The target is a VapA/VapB family virulence-associated protein from an unclassified Streptomyces, possibly a single domain of it.

Target sequence: MTEQKTHRTVSPEIVAHDFATSMHGAMDQRKIDATVEALLSSQTGYPATLTTWGAPLPWTKFEVAITGGKTFRGGIWRGNGNRIARPGDDTESAPGMVYTDDIDALYNNTVSCQYNATVAYVNINWFDGDSNLLGNFQAATPSTLVGVGGGSGSWS

Starting minibinder sequence: DEELLKELEAFLKKVGKNLFWNFDNDRPRYKKMKDLVQEYVKTGDKKVLREIVKKFGKEWKEHLDFIK

In silico complex, binder last:
């Protein structure tokens, strides 16, 4: 059964290129290349919702909740605060998809994450303790939290 | 705070090599925190860990409490 992609408006090639550019020098190149290959491949997609909060520096908090599954709670190191566009509301949600070939490994082995967002898309990548990609989140919904950052969290 | 020191030590031993530091905007304070964390991950020097807790303990406690 092929899962239907939702909310997609940007090519995986653009996302993969942006990932490789942002991680150059910060991650082993062979691991970067493997992640790019995974971002370009077809994997099982699971509907999910990203929720982000405005938070004091250096952390931006977020959750990715897989529909009928687990929720990742994480934080991203950033050099400035998130940019909240709506006065009096510091929470933002975006529907999207989590892609993974092994959802149990994603749940059990994630130690870190990496966040990329532009006005066109949000991408979050999850890694094990050897910097192997376990899964990724994609949403095409415009976001007020634009930028890149690394972080950590856990699935529960 | 000795509880936070133990908690941060356990966290950094688990994840420290996988904390990616590609910030949009590097403020000097948070560049210092990055440098200290990278030094601790490289050397295991507990004096460095205590400095992280002394200077950045509130930030780390907030994060660790959130991701529990």

All structures and binding outcomes described here are computed predictions, and none has been measured experimentally.

The first design changes binder Asn18 to Trp. This loop asparagine rests against target Val111 and Gly129 and hydrogen-bonds to Ser131 and, through its backbone, Ser112. According to the model, the replacement likely diminishes binding greatly. Trp18 touches only target Ser131, the binder shifts, and its Phe20 leaves target Met23, Met27 and Phe127. The indole is probably too bulky for this polar site.

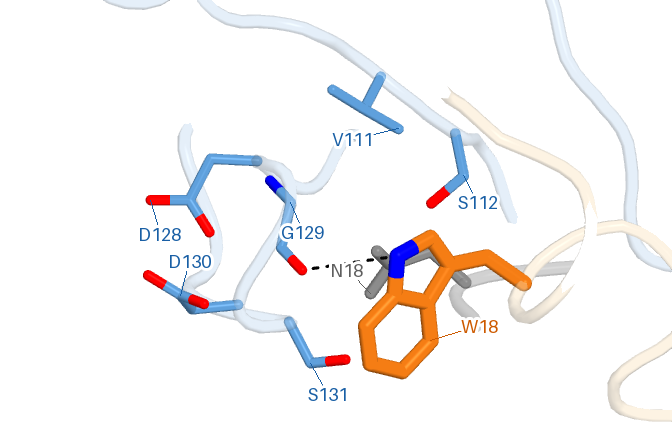
Asn18 to Trp near target Val111, Ser112, Gly129 and Ser131, with the old side chain gray, the new one orange and target residues blue. Throughout, dashed lines are the polar contacts of just the one model drawn; only those that persist from model to model count as bonds in the text.

Again from the starting design, loop residue Phe23, which contacts target Trp77, Arg78 and Gly79, changes to Gln. The replacement is predicted to be roughly neutral for affinity and is not kept. Gln23 hydrogen-bonds to the backbone of target Gly25, perhaps offsetting the lost packing.

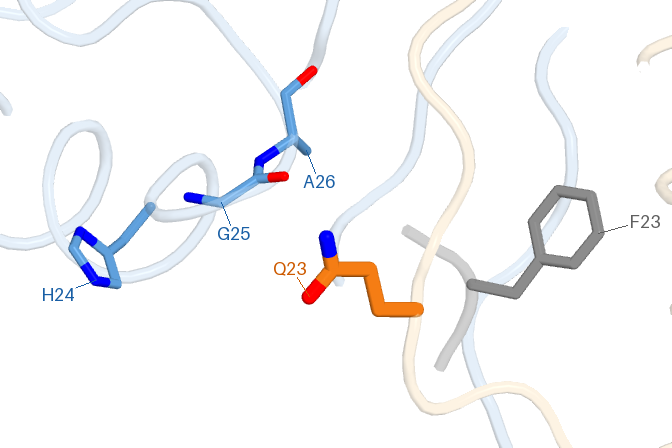
Phe23 to Gln near target His24, Gly25 and Ala26, with the old binder overlaid on the new pose.

The next design combines Phe11 to Gly and Val15 to Arg in helix 1, where the original residues touch target Ser152 and Val111, respectively. The computed verdict is strongly unfavorable. The binder cannot be placed reliably, so no contacts can be read. Lost nonpolar packing and a helix loosened by glycine are both plausible causes.

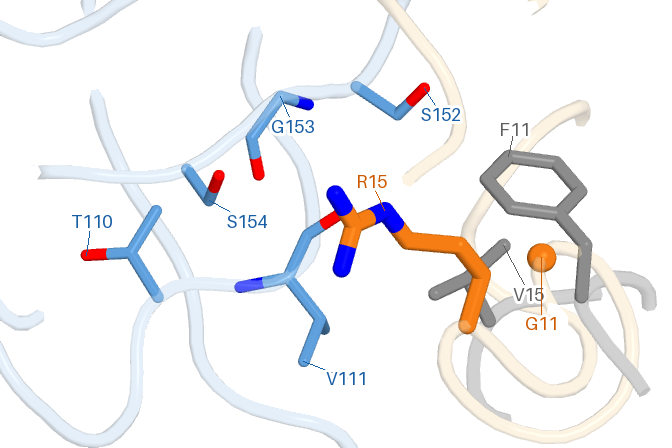
Phe11 to Gly and Val15 to Arg near target Val111 and Ser152.

Val15 to Ile is paired with Phe66 to Leu. Val15 touches target Val111, while Phe66, in helix 3, lies against target Trp53, Lys61, Arg73 and Gly74. With these replacements, binding would probably be compromised. Ile15 keeps its contact, but Leu66 retains only Lys61 and loses a backbone hydrogen bond to Arg73. This points to the missing ring, although neither replacement is isolated.

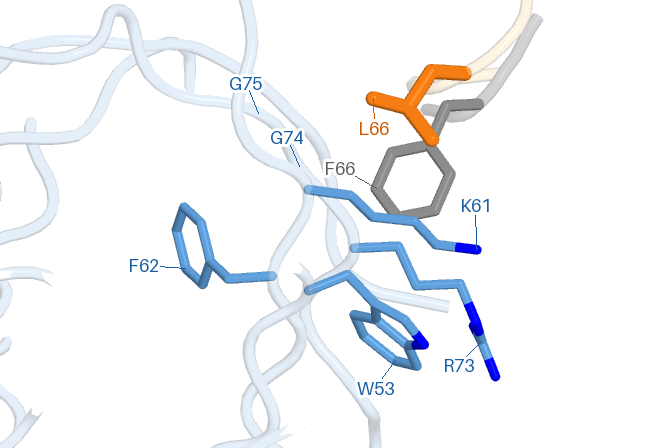
Phe66 to Leu near target Trp53, Lys61, Arg73 and Gly74.

Ile67 to Leu alters a helix 3 residue that meets target Gly74 and Gly153 and forms a backbone hydrogen bond to Ser154. The model indicates that this likely diminishes binding. Leu67 keeps only Gly74, suggesting that the branching of isoleucine better fits this glycine-rich surface.

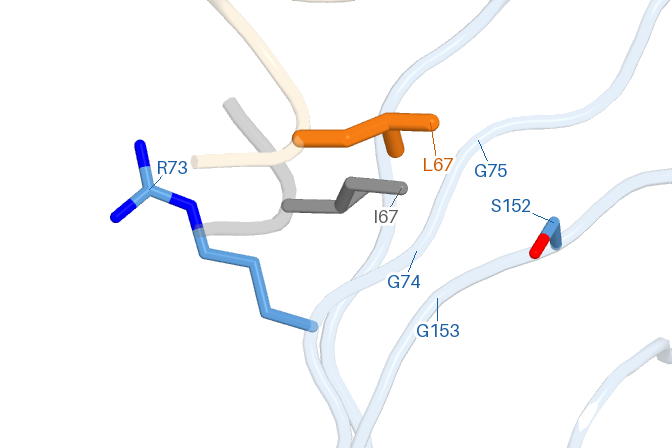
Ile67 to Leu near target Gly74, Ser152 and Gly153.

Asp24 to Leu changes a loop residue that only grazes target Asn80. The replacement is expected to leave affinity about the same and is not kept. Leu24 makes no lasting contact, so the position seems peripheral.

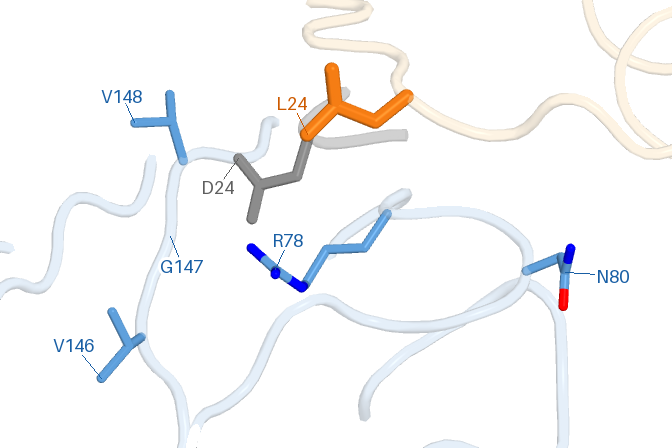
Asp24 to Leu near target Arg78, Asn80 and Val148.

Asn25 to Pro changes the adjacent loop residue, which leans on target Gly79. The predicted verdict is neutral, and the starting design stands. Pro25 merely brushes Gly79, implying that this contact contributes little.

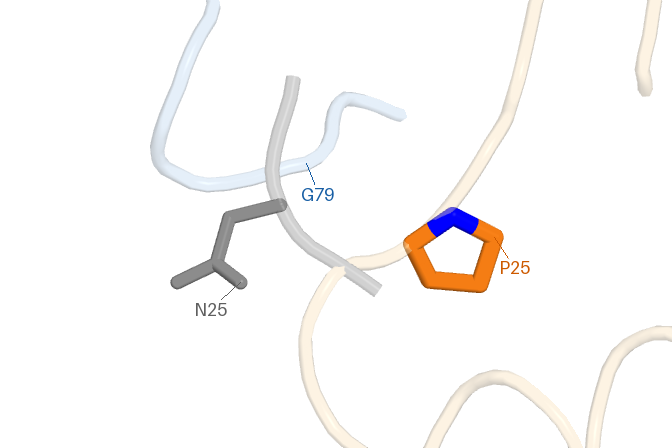
Asn25 to Pro near target Gly79, with the old binder overlaid on the new pose.

His63 to Phe replaces a helix 3 residue that contacts target Trp59 and Gly75 and hydrogen-bonds to Ser152. With this change, predicted binding is improved, and the design becomes the best so far. Phe63 gives up the hydrogen bond but keeps both packing partners and adds target Trp77. A site flanked by tryptophans probably prefers the less polar ring.

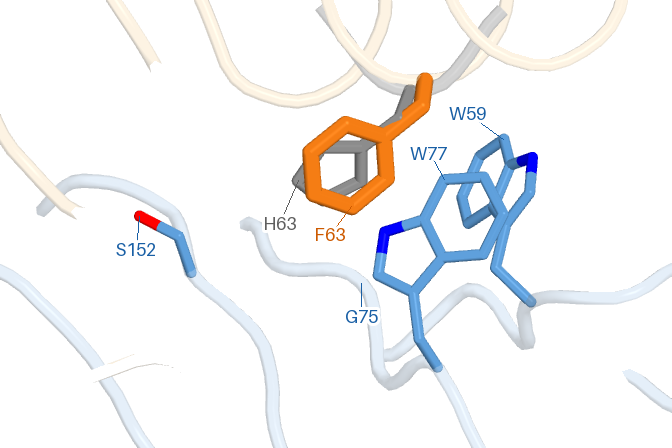
His63 to Phe near target Trp59, Gly75, Trp77 and Ser152.

With Phe63 in place, Phe11 to Tyr modifies the helix 1 ring resting on target Ser152. According to the model, this likely has no appreciable effect, and Phe11 stays. Tyr11 adds a hydrogen bond to Ser152, while binder Ile67 loses its bond to target Ser154, so gains and losses may cancel.

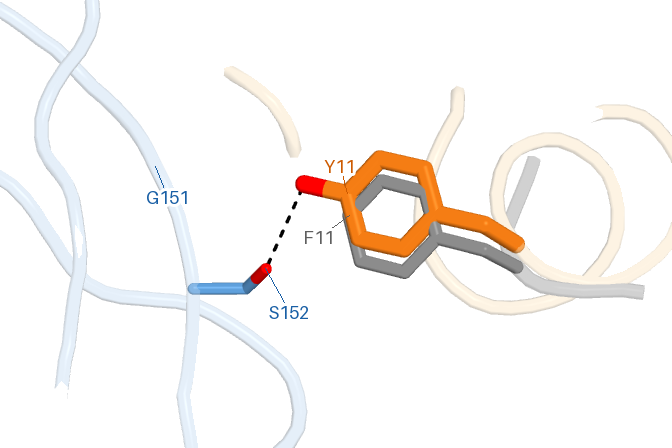
Phe11 to Tyr near target Gly151 and Ser152.

Arg27 to Asp is combined with Phe66 to Trp. Loop residue Arg27 hydrogen-bonds to the backbone of target Pro56, and Phe66 now touches target Trp59, Lys61, Arg73 and Gly74. The pair is predicted to enhance affinity, and both are carried forward. Asp27 has no stable contact, whereas Trp66 reaches target Trp53 and hydrogen-bonds to the Gly74 backbone. The broader indole and its NH donor offer a plausible explanation, but a contribution from Asp27 cannot be excluded.

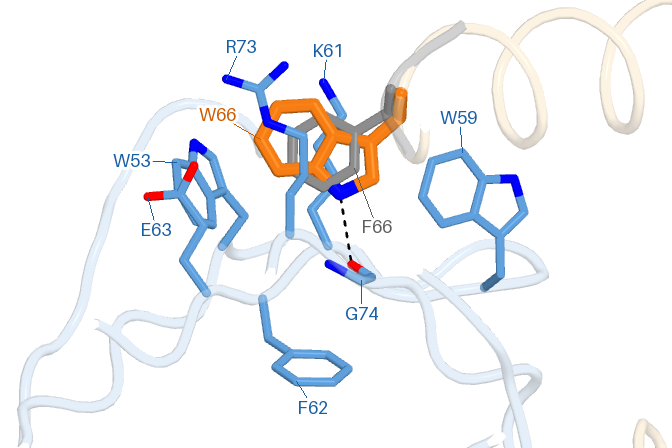
Phe66 to Trp near target Trp53, Trp59, Lys61, Arg73 and Gly74.

Phe63 to Met replaces the helix 3 ring lying against target Trp59, Gly75 and Trp77. Relative to the best design so far, the computed verdict is unfavorable. Met63 touches the same residues, so the contacts do not explain the result. A flexible chain may simply pack less well than a rigid ring.

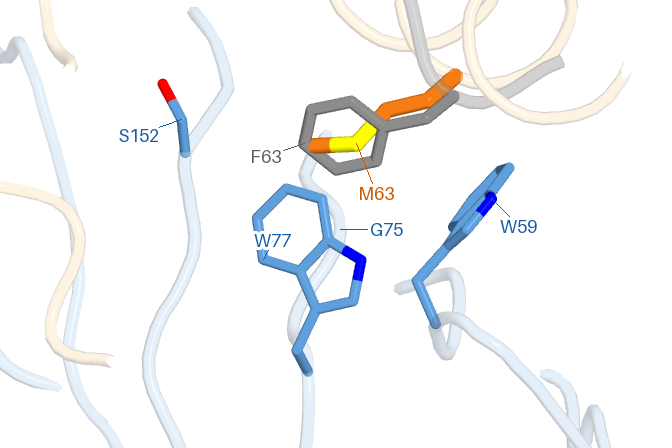
Phe63 to Met near target Trp59, Gly75 and Trp77.

Lys17 to His alters a loop residue in marginal contact with target Gly129. Predicted binding is essentially untouched, and Lys17 remains. His17 finds no steady partner, consistent with a position at the edge of the interface.

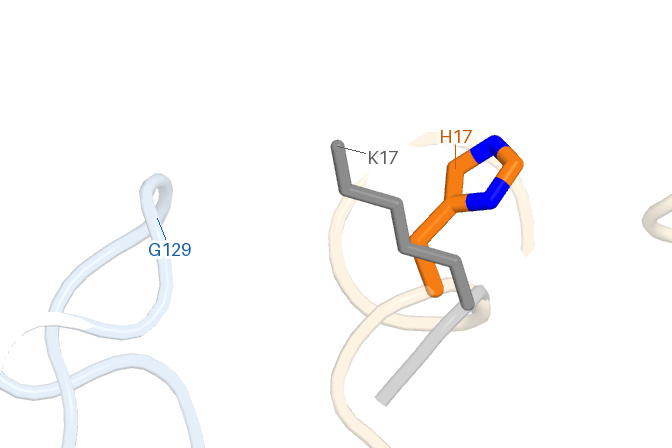
Lys17 to His near target Gly129.

Trp66 to Ile replaces the helix 3 indole that contacts target Trp53, Trp59, Lys61 and Arg73 and hydrogen-bonds to Gly74. The model suggests that this diminishes binding. Ile66 retains only Trp59 and Lys61, and binder Ile67 loses its bond to target Ser154. The shorter aliphatic side chain apparently cannot span the site.

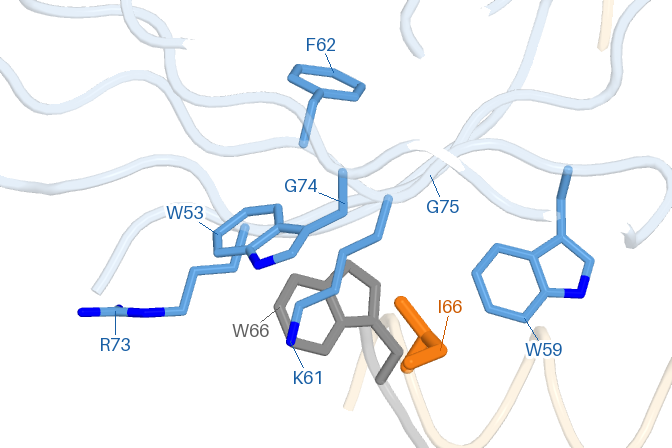
Trp66 to Ile near target Trp53, Trp59, Lys61, Arg73 and Gly74.

Asn18 to His changes a loop residue that, in the best design so far, hydrogen-bonds to target Ser131. The replacement is about neutral for computed affinity and is not adopted. His18 hydrogen-bonds to target Ser112 and Ser131 and touches Gly129, suggesting that a compact polar ring can stand in for the amide.

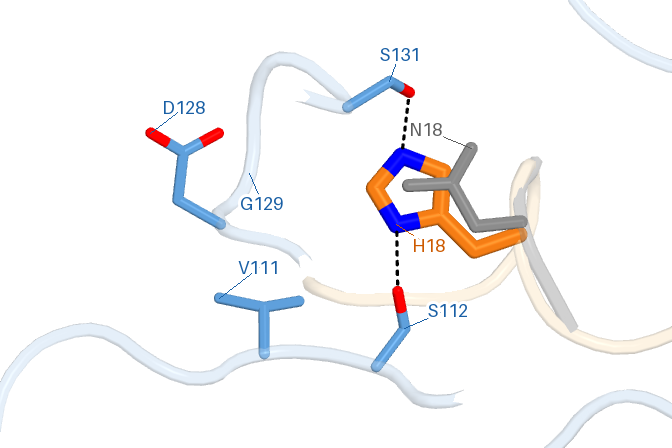
Asn18 to His near target Ser112, Gly129 and Ser131.

Arg29 to Trp alters a helix 2 residue with no persistent target contact. The predicted verdict is favorable, and Trp29 joins the best design so far. It settles against target Pro58, Trp77, Gly79 and Asn80, while binder Phe23 moves from target Trp77 and Arg78 to Ala26. The indole probably buries surface that the charged, flexible arginine does not engage.

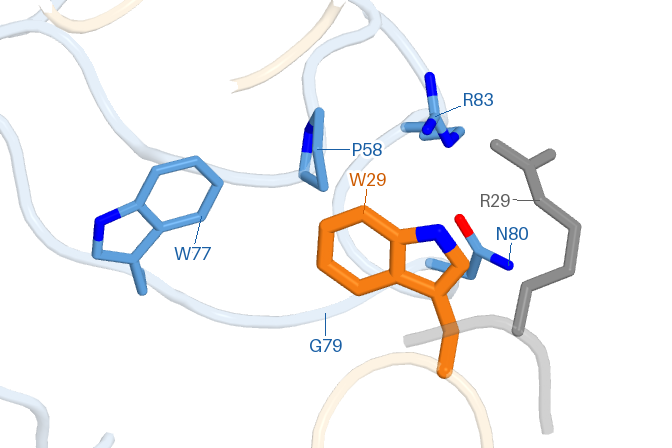
Arg29 to Trp near target Pro58, Trp77, Gly79 and Asn80.

Leu19 to Asp is paired with Ile67 to Leu. Loop residue Leu19 touches target Gly151, while Ile67 contacts target Gly74, Ser152 and Gly153 and hydrogen-bonds to Ser154. With both changes, modelled binding is severely compromised. Asp19 turns to target Ala26, Met27 and Asp28, Leu67 loses the Ser154 bond, and the hydrogen bonds of binder Asn18 rearrange. Leu67 alone costs less in the earlier design, so the new charge may add to the loss by displacing the loop.

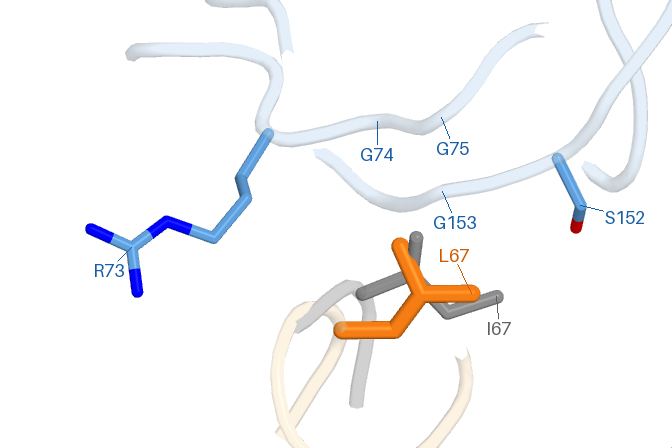
Ile67 to Leu near target Gly74, Ser152 and Gly153.

Phe63 to Val replaces the helix 3 ring, which now contacts target Trp59, Gly75, Trp77 and Ser152. According to the model, this likely diminishes binding greatly. Val63 still touches the tryptophans but loses Gly75 and Ser152. Valine is probably too short to fill the site, and it is also less suited to a helix.

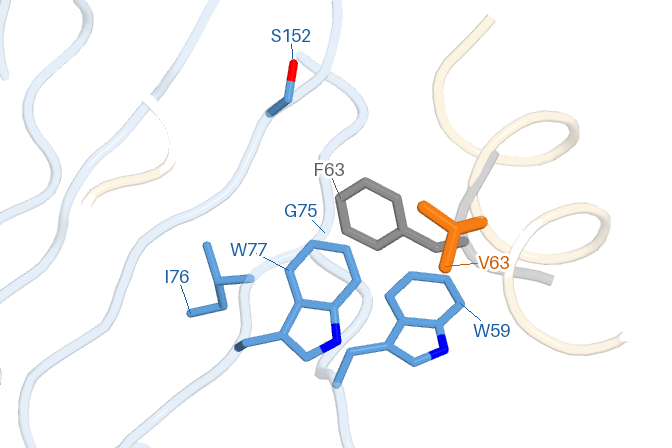
Phe63 to Val near target Trp59, Gly75, Trp77 and Ser152.

Asn18 to His is combined with Trp66 to Leu. Asn18 now hydrogen-bonds to target Ser112, Gly129 and Ser131, and Trp66 covers target Trp53, Trp59, Lys61, Arg73 and Gly74. The pair is predicted to reduce affinity. His18 keeps those hydrogen-bond partners, but Leu66 reaches only Trp59 and Lys61. Since His18 alone is neutral in the earlier design, loss of the indole is the likelier cause.

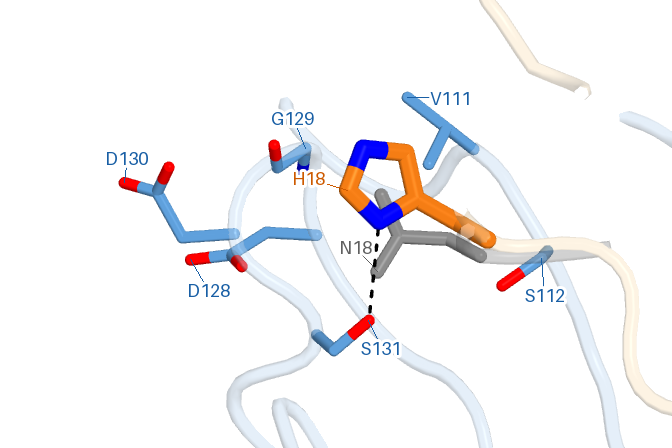
Asn18 to His near target Val111, Ser112, Gly129, Asp130 and Ser131.

Lys14 to Met is paired with Asn18 to Tyr. Lys14, in helix 1, skims target Val111, and Asn18 hydrogen-bonds to target Ser112, Gly129 and Ser131. The computed verdict is strongly unfavorable. Met14 has no stable contact, Tyr18 loses Ser131, and binder Trp29 parts from target Gly79 and Asn80. As with Trp18, a large ring may disturb the loop, although the two replacements are not separated.

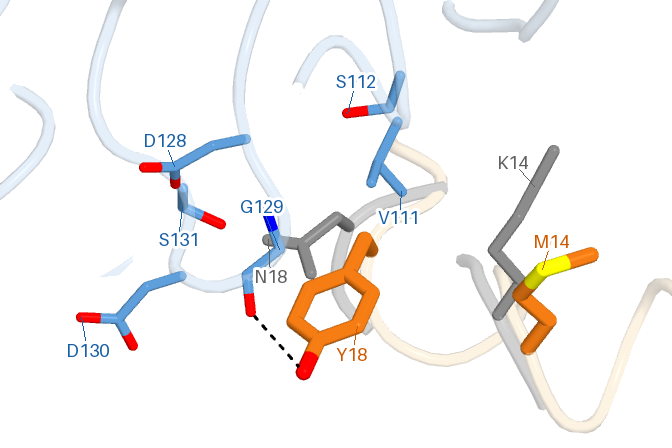
Lys14 to Met and Asn18 to Tyr near target Val111, Ser112, Gly129 and Ser131.

The best design overall carries Arg27 to Asp, Arg29 to Trp, His63 to Phe and Phe66 to Trp. It is predicted to bind far better than the starting design, and its interface is modelled with confidence.

Final minibinder sequence: DEELLKELEAFLKKVGKNLFWNFDNDDPWYKKMKDLVQEYVKTGDKKVLREIVKKFGKEWKEFLDWIK

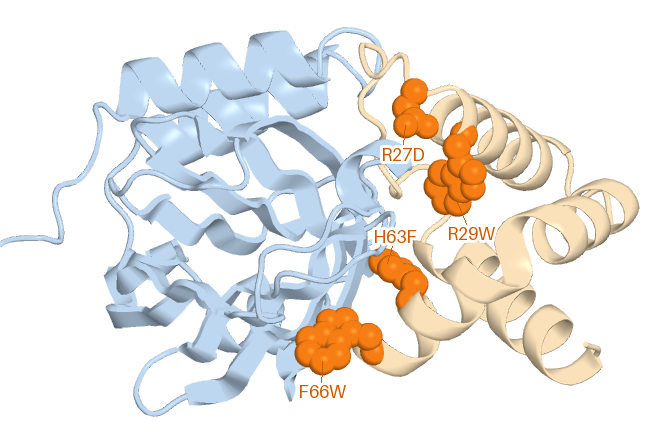
The final complex, with the target pale blue, the binder pale orange and side chains that differ from the start as orange spheres.

The predictions favor large aromatic side chains against the tryptophans and glycines of this target. Binder Phe63 meets target Trp59, Gly75 and Trp77 and fares better than His, Met or especially Val. Binder Trp66 extends from target Trp53 to the Gly74 backbone, a span that Leu and Ile do not cover. Binder Trp29 turns an unused position into packing on target Pro58 and Trp77, and Ile is preferred to Leu at binder position 67.

In the binder loop, the predictions favor a compact hydrogen-bonding residue, Asn or His, at position 18, facing target Ser112 and Ser131. Designs with Trp or Tyr there fare much worse. Paired replacements suggest, less directly, keeping a ring at binder position 11 and nonpolar residues at 15 and 19, and avoiding glycine at the former and charge at the latter two. Binder positions 17, 23, 24 and 25 tolerate the replacements tried, without predicted gain.